Mutations in a minibinder against a Neptuniibacter c-type cytochrome

The target is a c-type cytochrome from an unclassified Neptuniibacter.

Target sequence: MKLKMKLPLLVLPLLLGEAVYADSQATYQQKCMACHDNGVAGAPKMTDRGAWTARLAERGIEGLYTSALKGRKAMPPKGACFDCSDEQIKRVVDFMVKGN

Starting binder sequence: SKERIREYKEELRELQKIVKELEKEVKLLEGNLNIRAQLALIIEVQNGVEKLIDKEEKKGIDASEMIDKALDWLVKTIPDFIEEVEEAVRRLQ

Computed backbone of the complex, before any changes:
Amino acid sequence: MKLKMKLPLLVLPLLLGEAVYADSQATYQQKCMACHDNGVAGAPKMTDRGAWTARLAERGIEGLYTSALKGRKAMPPKGACFDCSDEQIKRVVDFMVKGN
Amino acid sequence: SKERIREYKEELRELQKIVKELEKEVKLLEGNLNIRAQLALIIEVQNGVEKLIDKEEKKGIDASEMIDKALDWLVKTIPDFIEEVEEAVRRLQ
């Protein structure tokens, strides 16, 4: 009975999406969470969706990438992940902007 | 250059000495999660700068722009943090 494989095949793409999402989540937890979960030194919290919406409206996604890559006020360049690539940093920014 | 590398190392060492003294005061503030998180971030930046200096010295990879930015961030951030720590310690008295 080979018909039963249709539903599992649809589930596989969802699992791959979860793996990509988990990679960004892991980077966030290792490098960003210490400040962005609790608003350390004025960092916009992950749970404060209005703060992220306002920043997007003001500076756009490219402005947020620049702030993360070069540092801004109390946020160090790349959030102190100096061995993270620019692409990894941008993906974490996307993760944070999108929310959960 | 070797002179630039030595200057980077010397500046980092001075900053590390200052932060090591701050760690003693921050231990008095175990309930202040915000201050403890800021200290951890500063230490992580210092460790990252040390690795960048080593990478430039040993592999010849030009990391000068990132080292300059990270050191500049430390120089601007640490004095403000010192004031915040000292104020918080006074409130315990």
């Amino acid at each position: 009975m080979k018909l039963k494989m249709k539903l599992p095949l649809l589930v596989l793409p969802l699992l791959l999406g979860e793996a990509v999402y988990a990679d960004s989540q892991a980077t966030y937890q290792q490098k960003c969470m210490a400040c962005h979960d609790n608003g350390v030194a004025g960092a916009p919290k992950m749970t404060d969706r209005g703060a992220w919406t306002a920043r997007l409206a003001e500076r756009g996604i490219e402005g947020l990438y620049t702030s993360a890559l070069k540092g801004r006020k109390a946020m160090p360049p790349k959030g102190a992940c100096f061995d993270c690539s620019d692409e990894q940093i941008k993906r974490v920014v996307d993760f944070m902007v999108k929310g959960n | 250059s070797k002179e630039r590398i030595r200057e980077y190392k010397e500046e980092l060492r001075e900053l590390q000495k200052i932060v090591k003294e701050l760690e003693k005061e921050v231990k008095l503030l175990e309930g202040n999660l915000n201050i403890r998180a800021q200290l951890a971030l500063i230490i992580e930046v210092q460790n990252g700068v040390e690795k960048l200096i080593d990478k430039e010295e040993k592999k010849g990879i030009d990391a000068s722009e990132m080292i300059d930015k990270a050191l500049d961030w430390l120089v601007k951030t640490i004095p403000d943090f010192i004031e915040e720590v000292e104020e918080a310690v006074r409130r315990l008295q």

All structures and binding effects described here are computed predictions, and none has been measured.

1. The first mutant carries N34I, in helix 2 of the binder, and is predicted to bind worse than the starting design. N34 rests against V40 of the target, whereas with isoleucine the binder cannot be placed on the target with confidence. A hydrophobic side chain might seem a natural partner for valine, but the result suggests that the polar amide or the unbranched β-carbon of asparagine suits this position better. The starting design remains the incumbent, the best design so far.

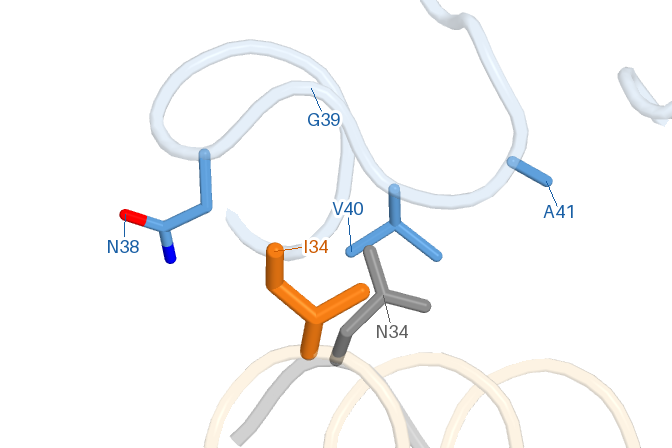
Close-up of N34I, with the old side chain in gray, the new one in orange, and target residues N38, G39, V40 and A41 in blue. Only one of the repeated predictions is pictured each time, with dashes for its possible hydrogen bonds; the text follows the consensus of the predictions, so the two can differ.

2. With L41V, also in helix 2, predicted binding is essentially unchanged. Leucine lies against target P76, and valine keeps that contact despite being one carbon smaller. Either aliphatic side chain appears able to cover the nonpolar proline ring. The mutation offers no advantage, so the incumbent keeps L41.

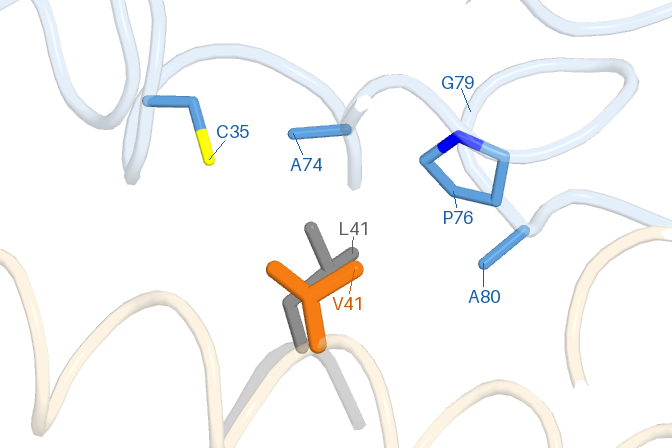
The L41V mutation, shown with target residues C35, A74, P76, G79 and A80.

3. The helix 2 mutation V49S leaves predicted binding about the same. Valine only grazes target F82, and so does serine. So marginal a contact probably contributes little, which would explain why a small polar residue can replace a small hydrophobic one. The mutation is not kept.

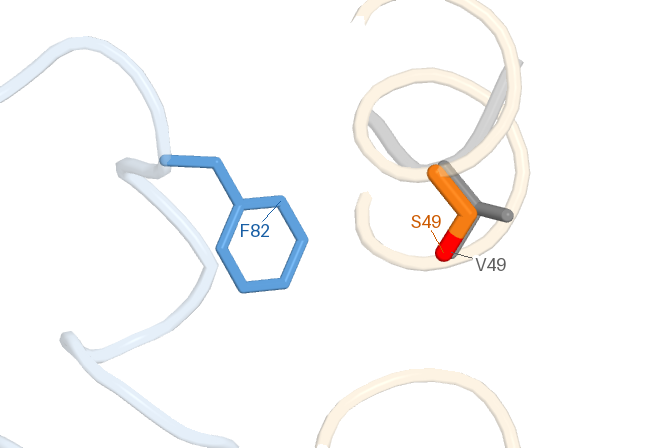
The V49S mutation, shown with target residue F82.

4. A mutant combining E44I in helix 2 with M66Y in helix 3 is expected to be a much weaker binder. In the incumbent, E44 forms a salt bridge with target K31 and touches A80, while M66 lies against target K78 and F82. No reliable complex emerges for the mutant. Isoleucine cannot form the salt bridge, and a rigid tyrosine ring may fit poorly where flexible methionine sits, but the two effects cannot be separated. Both mutations are discarded.

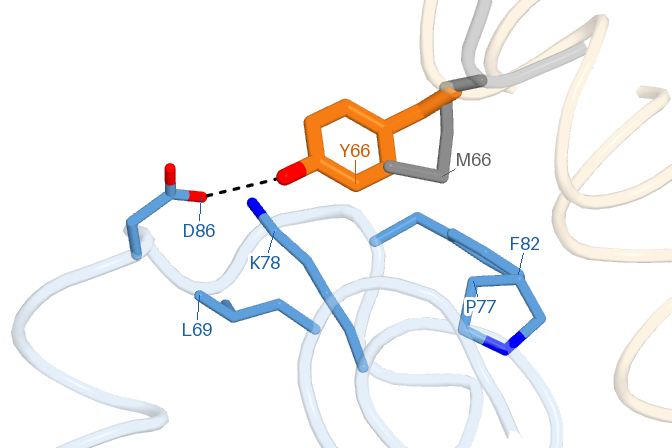
The M66Y mutation, shown with target residues L69, P77, K78, F82 and D86.

5. When E25I in helix 1 is paired with M66K, predicted binding is greatly reduced. E25 has no consistent contact with the target, whereas M66 meets target K78 and F82. The mutant's position on the target is uncertain. Lysine would bring a positive charge next to another lysine and a nonpolar ring, making M66K the likelier cause, although an effect of E25I on the binder's own fold cannot be excluded. The incumbent stands.

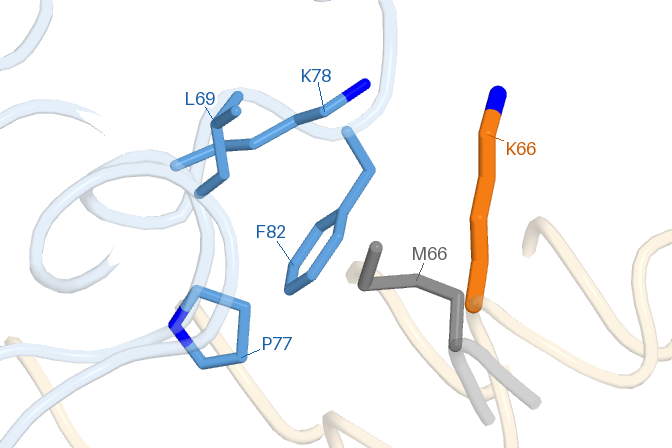
The M66K mutation, shown with target residues L69, P77, K78 and F82.

6. L52Y, in helix 2, is expected to hurt binding. L52 is one of the binder side chains gathered around target F82, along with V45, M66 and A70. Tyrosine could in principle pair with that aromatic ring, but the mutant yields no well-defined complex. The larger, flatter side chain and its hydroxyl may be hard to accommodate in this cluster. Leucine is retained.

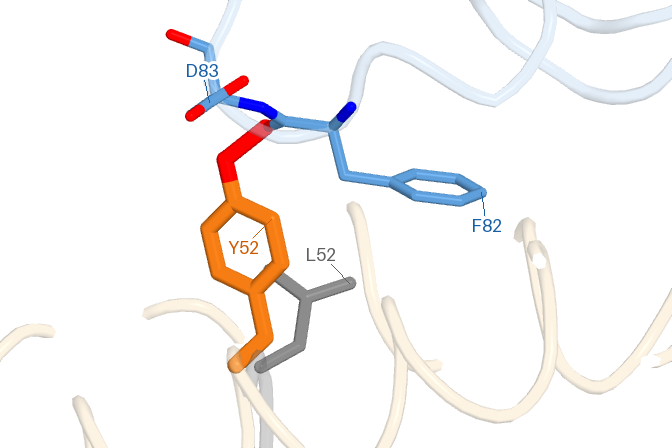
The L52Y mutation, shown with target residues F82 and D83.

7. For V49K, predicted binding is weaker. The original valine makes only glancing contact with target F82, and the mutant's binding geometry is too uncertain to assign new contacts. Because serine is tolerated here, loss of the valine is an unlikely explanation. The length or charge of lysine is more plausibly responsible, though the contacts do not show how. The incumbent keeps V49.

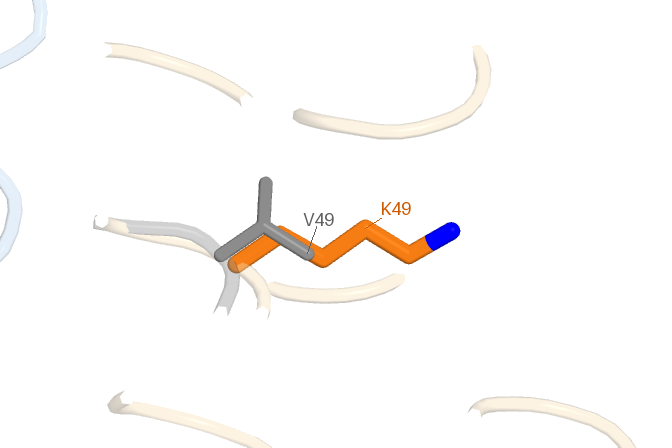
The V49K mutation, with no target residue near enough to be drawn.

8. The Q38H mutant, altered in helix 2, is predicted to bind about as well as the incumbent. Glutamine sits against target V40 and A41, while histidine only brushes those residues and target A74. The looser contact has no evident cost, suggesting that close packing by this particular side chain is not essential. Q38 stays.

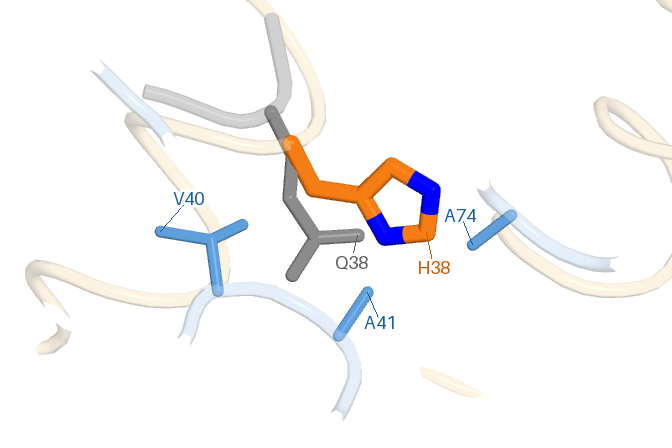
The Q38H mutation, shown with target residues V40, A41 and A74.

9. Introducing L41A together with W73Y, in helix 3, reduces predicted binding. In the incumbent, L41 contacts target P76. Binder W73 spreads across target A74, M75, P76 and P77 and forms a hydrogen bond to the backbone of target K73. The mutant has no dependable docked arrangement. Both replacements are smaller and probably cover less of this proline-rich loop, but neither is tested alone, so the loss cannot be assigned to one of them. Neither is carried forward.

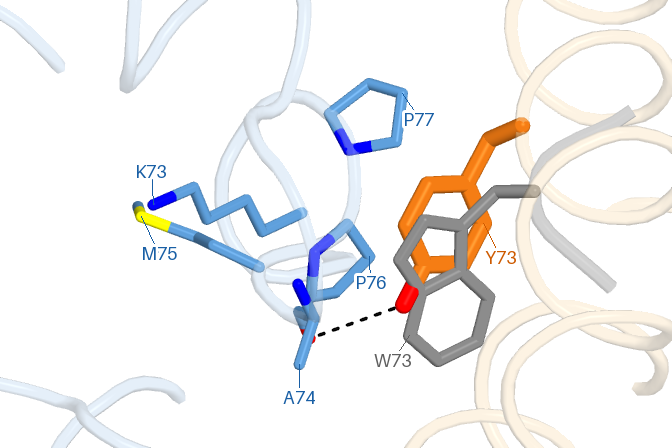
The W73Y mutation, shown with target residues K73, A74, M75, P76 and P77.

10. With V45F in helix 2 and A70L in helix 3, the design is predicted to bind far worse. V45 contacts target P76 and F82, and A70 also meets F82. Once both are enlarged, the binder no longer settles into a clear position on the target. Since the replacements remain hydrophobic, crowding around F82 is a reasonable inference, whether from one mutation or from the pair. The incumbent is retained.

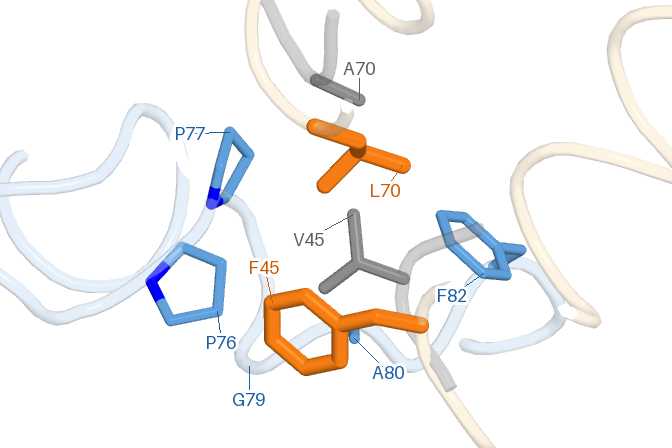
The V45F and A70L mutations, shown with target residues P76, P77, G79, A80 and F82.

11. A70Y on its own leaves predicted binding effectively unchanged. Tyrosine preserves alanine's contact with target F82, and it also leans on target P77 and hydrogen-bonds to its backbone. Meanwhile, binder M66 loses its contact with target K78, which may offset the gain. Position 70 can therefore accept a large residue, hinting that the preceding mutant suffers from V45F, from leucine's particular shape, or from the combination. A70Y is not adopted.

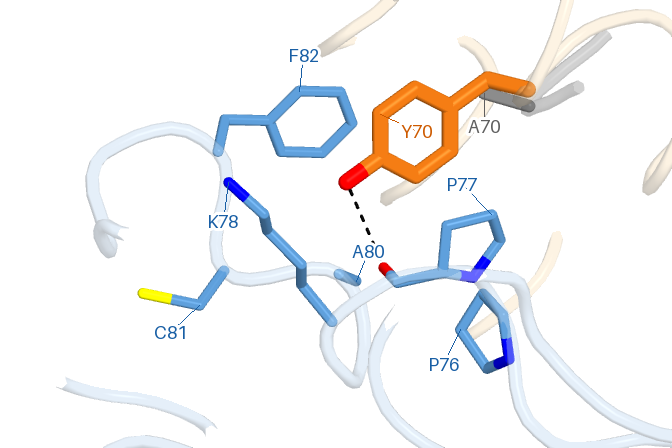
The A70Y mutation, shown with target residues P76, P77, K78, A80, C81 and F82.

12. The N34D mutant is expected to be a stronger binder. Where asparagine rests against target V40, aspartate instead forms a hydrogen bond to the backbone of target A41. The two side chains are nearly the same size, but a carboxylate is a better acceptor for a backbone NH, and loops often leave such groups available. This probably accounts for the gain, and the mutant becomes the incumbent.

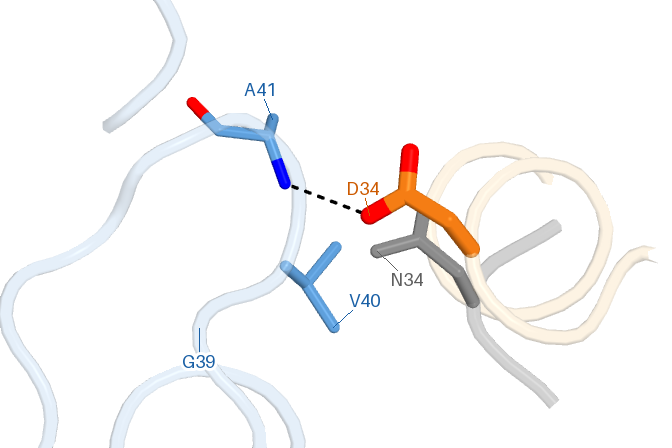
The N34D mutation, shown with target residues G39, V40 and A41.

13. Adding G48M in helix 2 makes predicted binding much weaker. G48 is only just in contact with target F82, and the methionine mutant gives no trustworthy model of the complex. Although glycine is usually unfavorable within a helix, its lack of a side chain may leave room here for the target's loop to approach. Methionine would plausibly obstruct that space. The incumbent keeps G48.

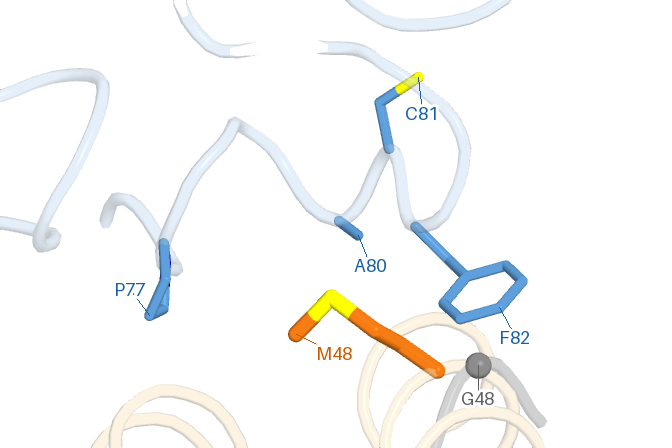
The G48M mutation, shown with target residues P77, A80, C81 and F82.

14. D34L is expected to hurt binding severely. Leucine's side chain cannot reproduce aspartate's hydrogen bond to the backbone of target A41, and the mutant cannot be confidently positioned. Together with N34I, this result points to a need for polarity at position 34: both hydrophobic replacements fare poorly, whether or not they branch at the β-carbon. D34 is retained.

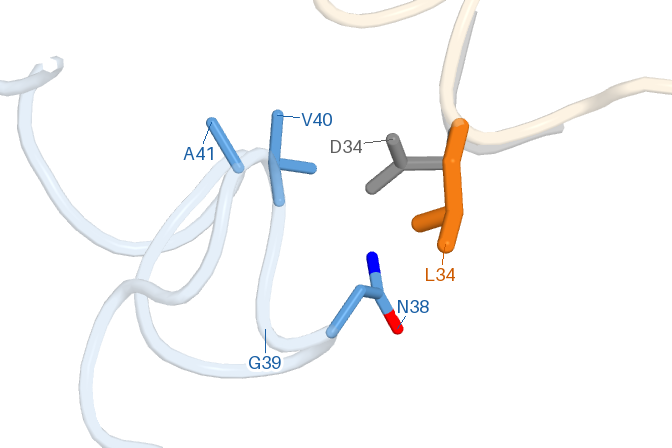
The D34L mutation, shown with target residues N38, G39, V40 and A41.

15. When A37L and E44R are introduced together in helix 2, predicted binding is improved. Leucine keeps alanine's contact with target V40 and extends to target N38. In the incumbent, E44 touches target A80 but no longer shows the salt bridge to K31 seen in the starting design. Arginine maintains the A80 contact, lies along target K31, and hydrogen-bonds to the backbones of target K31 and G79. Binder Q38 also regains its contact with target V40. Arginine beside lysine might seem unfavorable, but its long side chain can donate hydrogen bonds to backbone carbonyls, which may compensate for the like charges. Neither mutation can be credited alone, and both pass into the new incumbent.

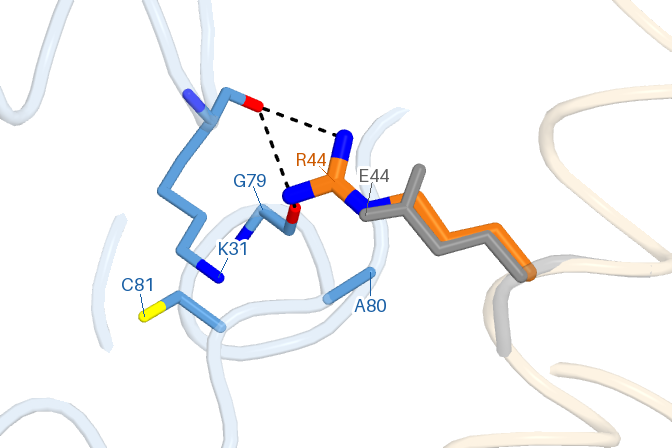
The E44R mutation, shown with target residues K31, G79, A80 and C81.

16. With T77F, in helix 3, the design is predicted to bind better. Threonine scarcely reaches target K73, whereas phenylalanine sits against target A74. The larger nonpolar ring probably extends the coverage that binder W73, one helical turn away, provides over this loop. The mutation is kept.

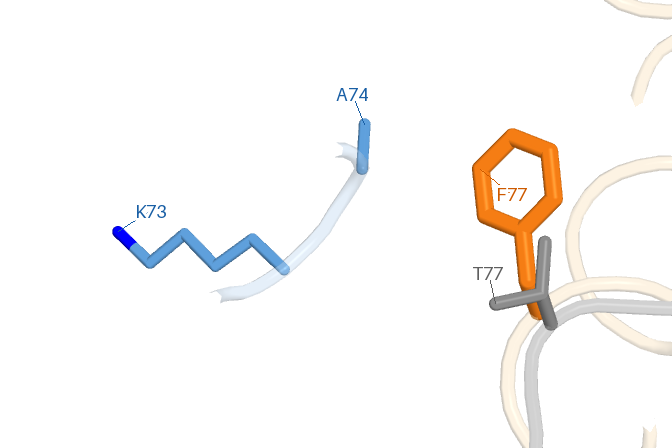
The T77F mutation, shown with target residues K73 and A74.

The best design overall carries N34D, A37L, E44R and T77F. Its predicted binding is much stronger than that of the starting design, and its interface is modelled with confidence.

Final binder sequence: SKERIREYKEELRELQKIVKELEKEVKLLEGNLDIRLQLALIIRVQNGVEKLIDKEEKKGIDASEMIDKALDWLVKFIPDFIEEVEEAVRRLQ

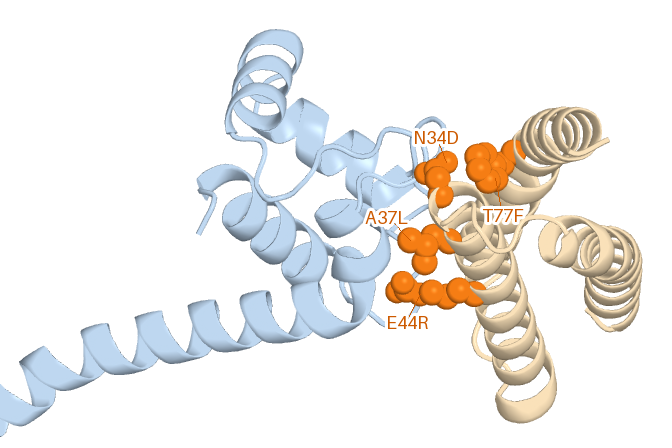
The whole final complex, with the target in pale blue, the binder in pale orange, and side chains that differ from the starting design as orange spheres.

The predictions favor a binder whose helices 2 and 3 cover nonpolar residues in the target's loops while forming hydrogen bonds to its backbone. Around target N38 to A41, they favor aspartate at binder position 34, while position 38 accepts glutamine or histidine. Leucine at 37 and arginine at 44 are favored as a pair, with arginine reaching the backbones of target K31 and G79.

Over target K73 to P77, the favored binder residues are aromatic at 73 and 77 and aliphatic at 41, where leucine or valine serves. In the final model, binder W73 spans this stretch and hydrogen-bonds to the backbones of target K73 and M75. Target F82 is surrounded by the hydrophobic binder residues V45, L52, M66 and A70, with G48 close by. Binder K69 lies near the like charge of target K70, but its effect is untested.

The predictions argue against hydrophobic residues at binder position 34, lysine at 49, and shrinking L41 and W73 together. They also disfavor most added bulk around target F82, as in G48M and L52Y, although A70Y is tolerated and the evidence against changing V45 or M66 comes only from double mutants.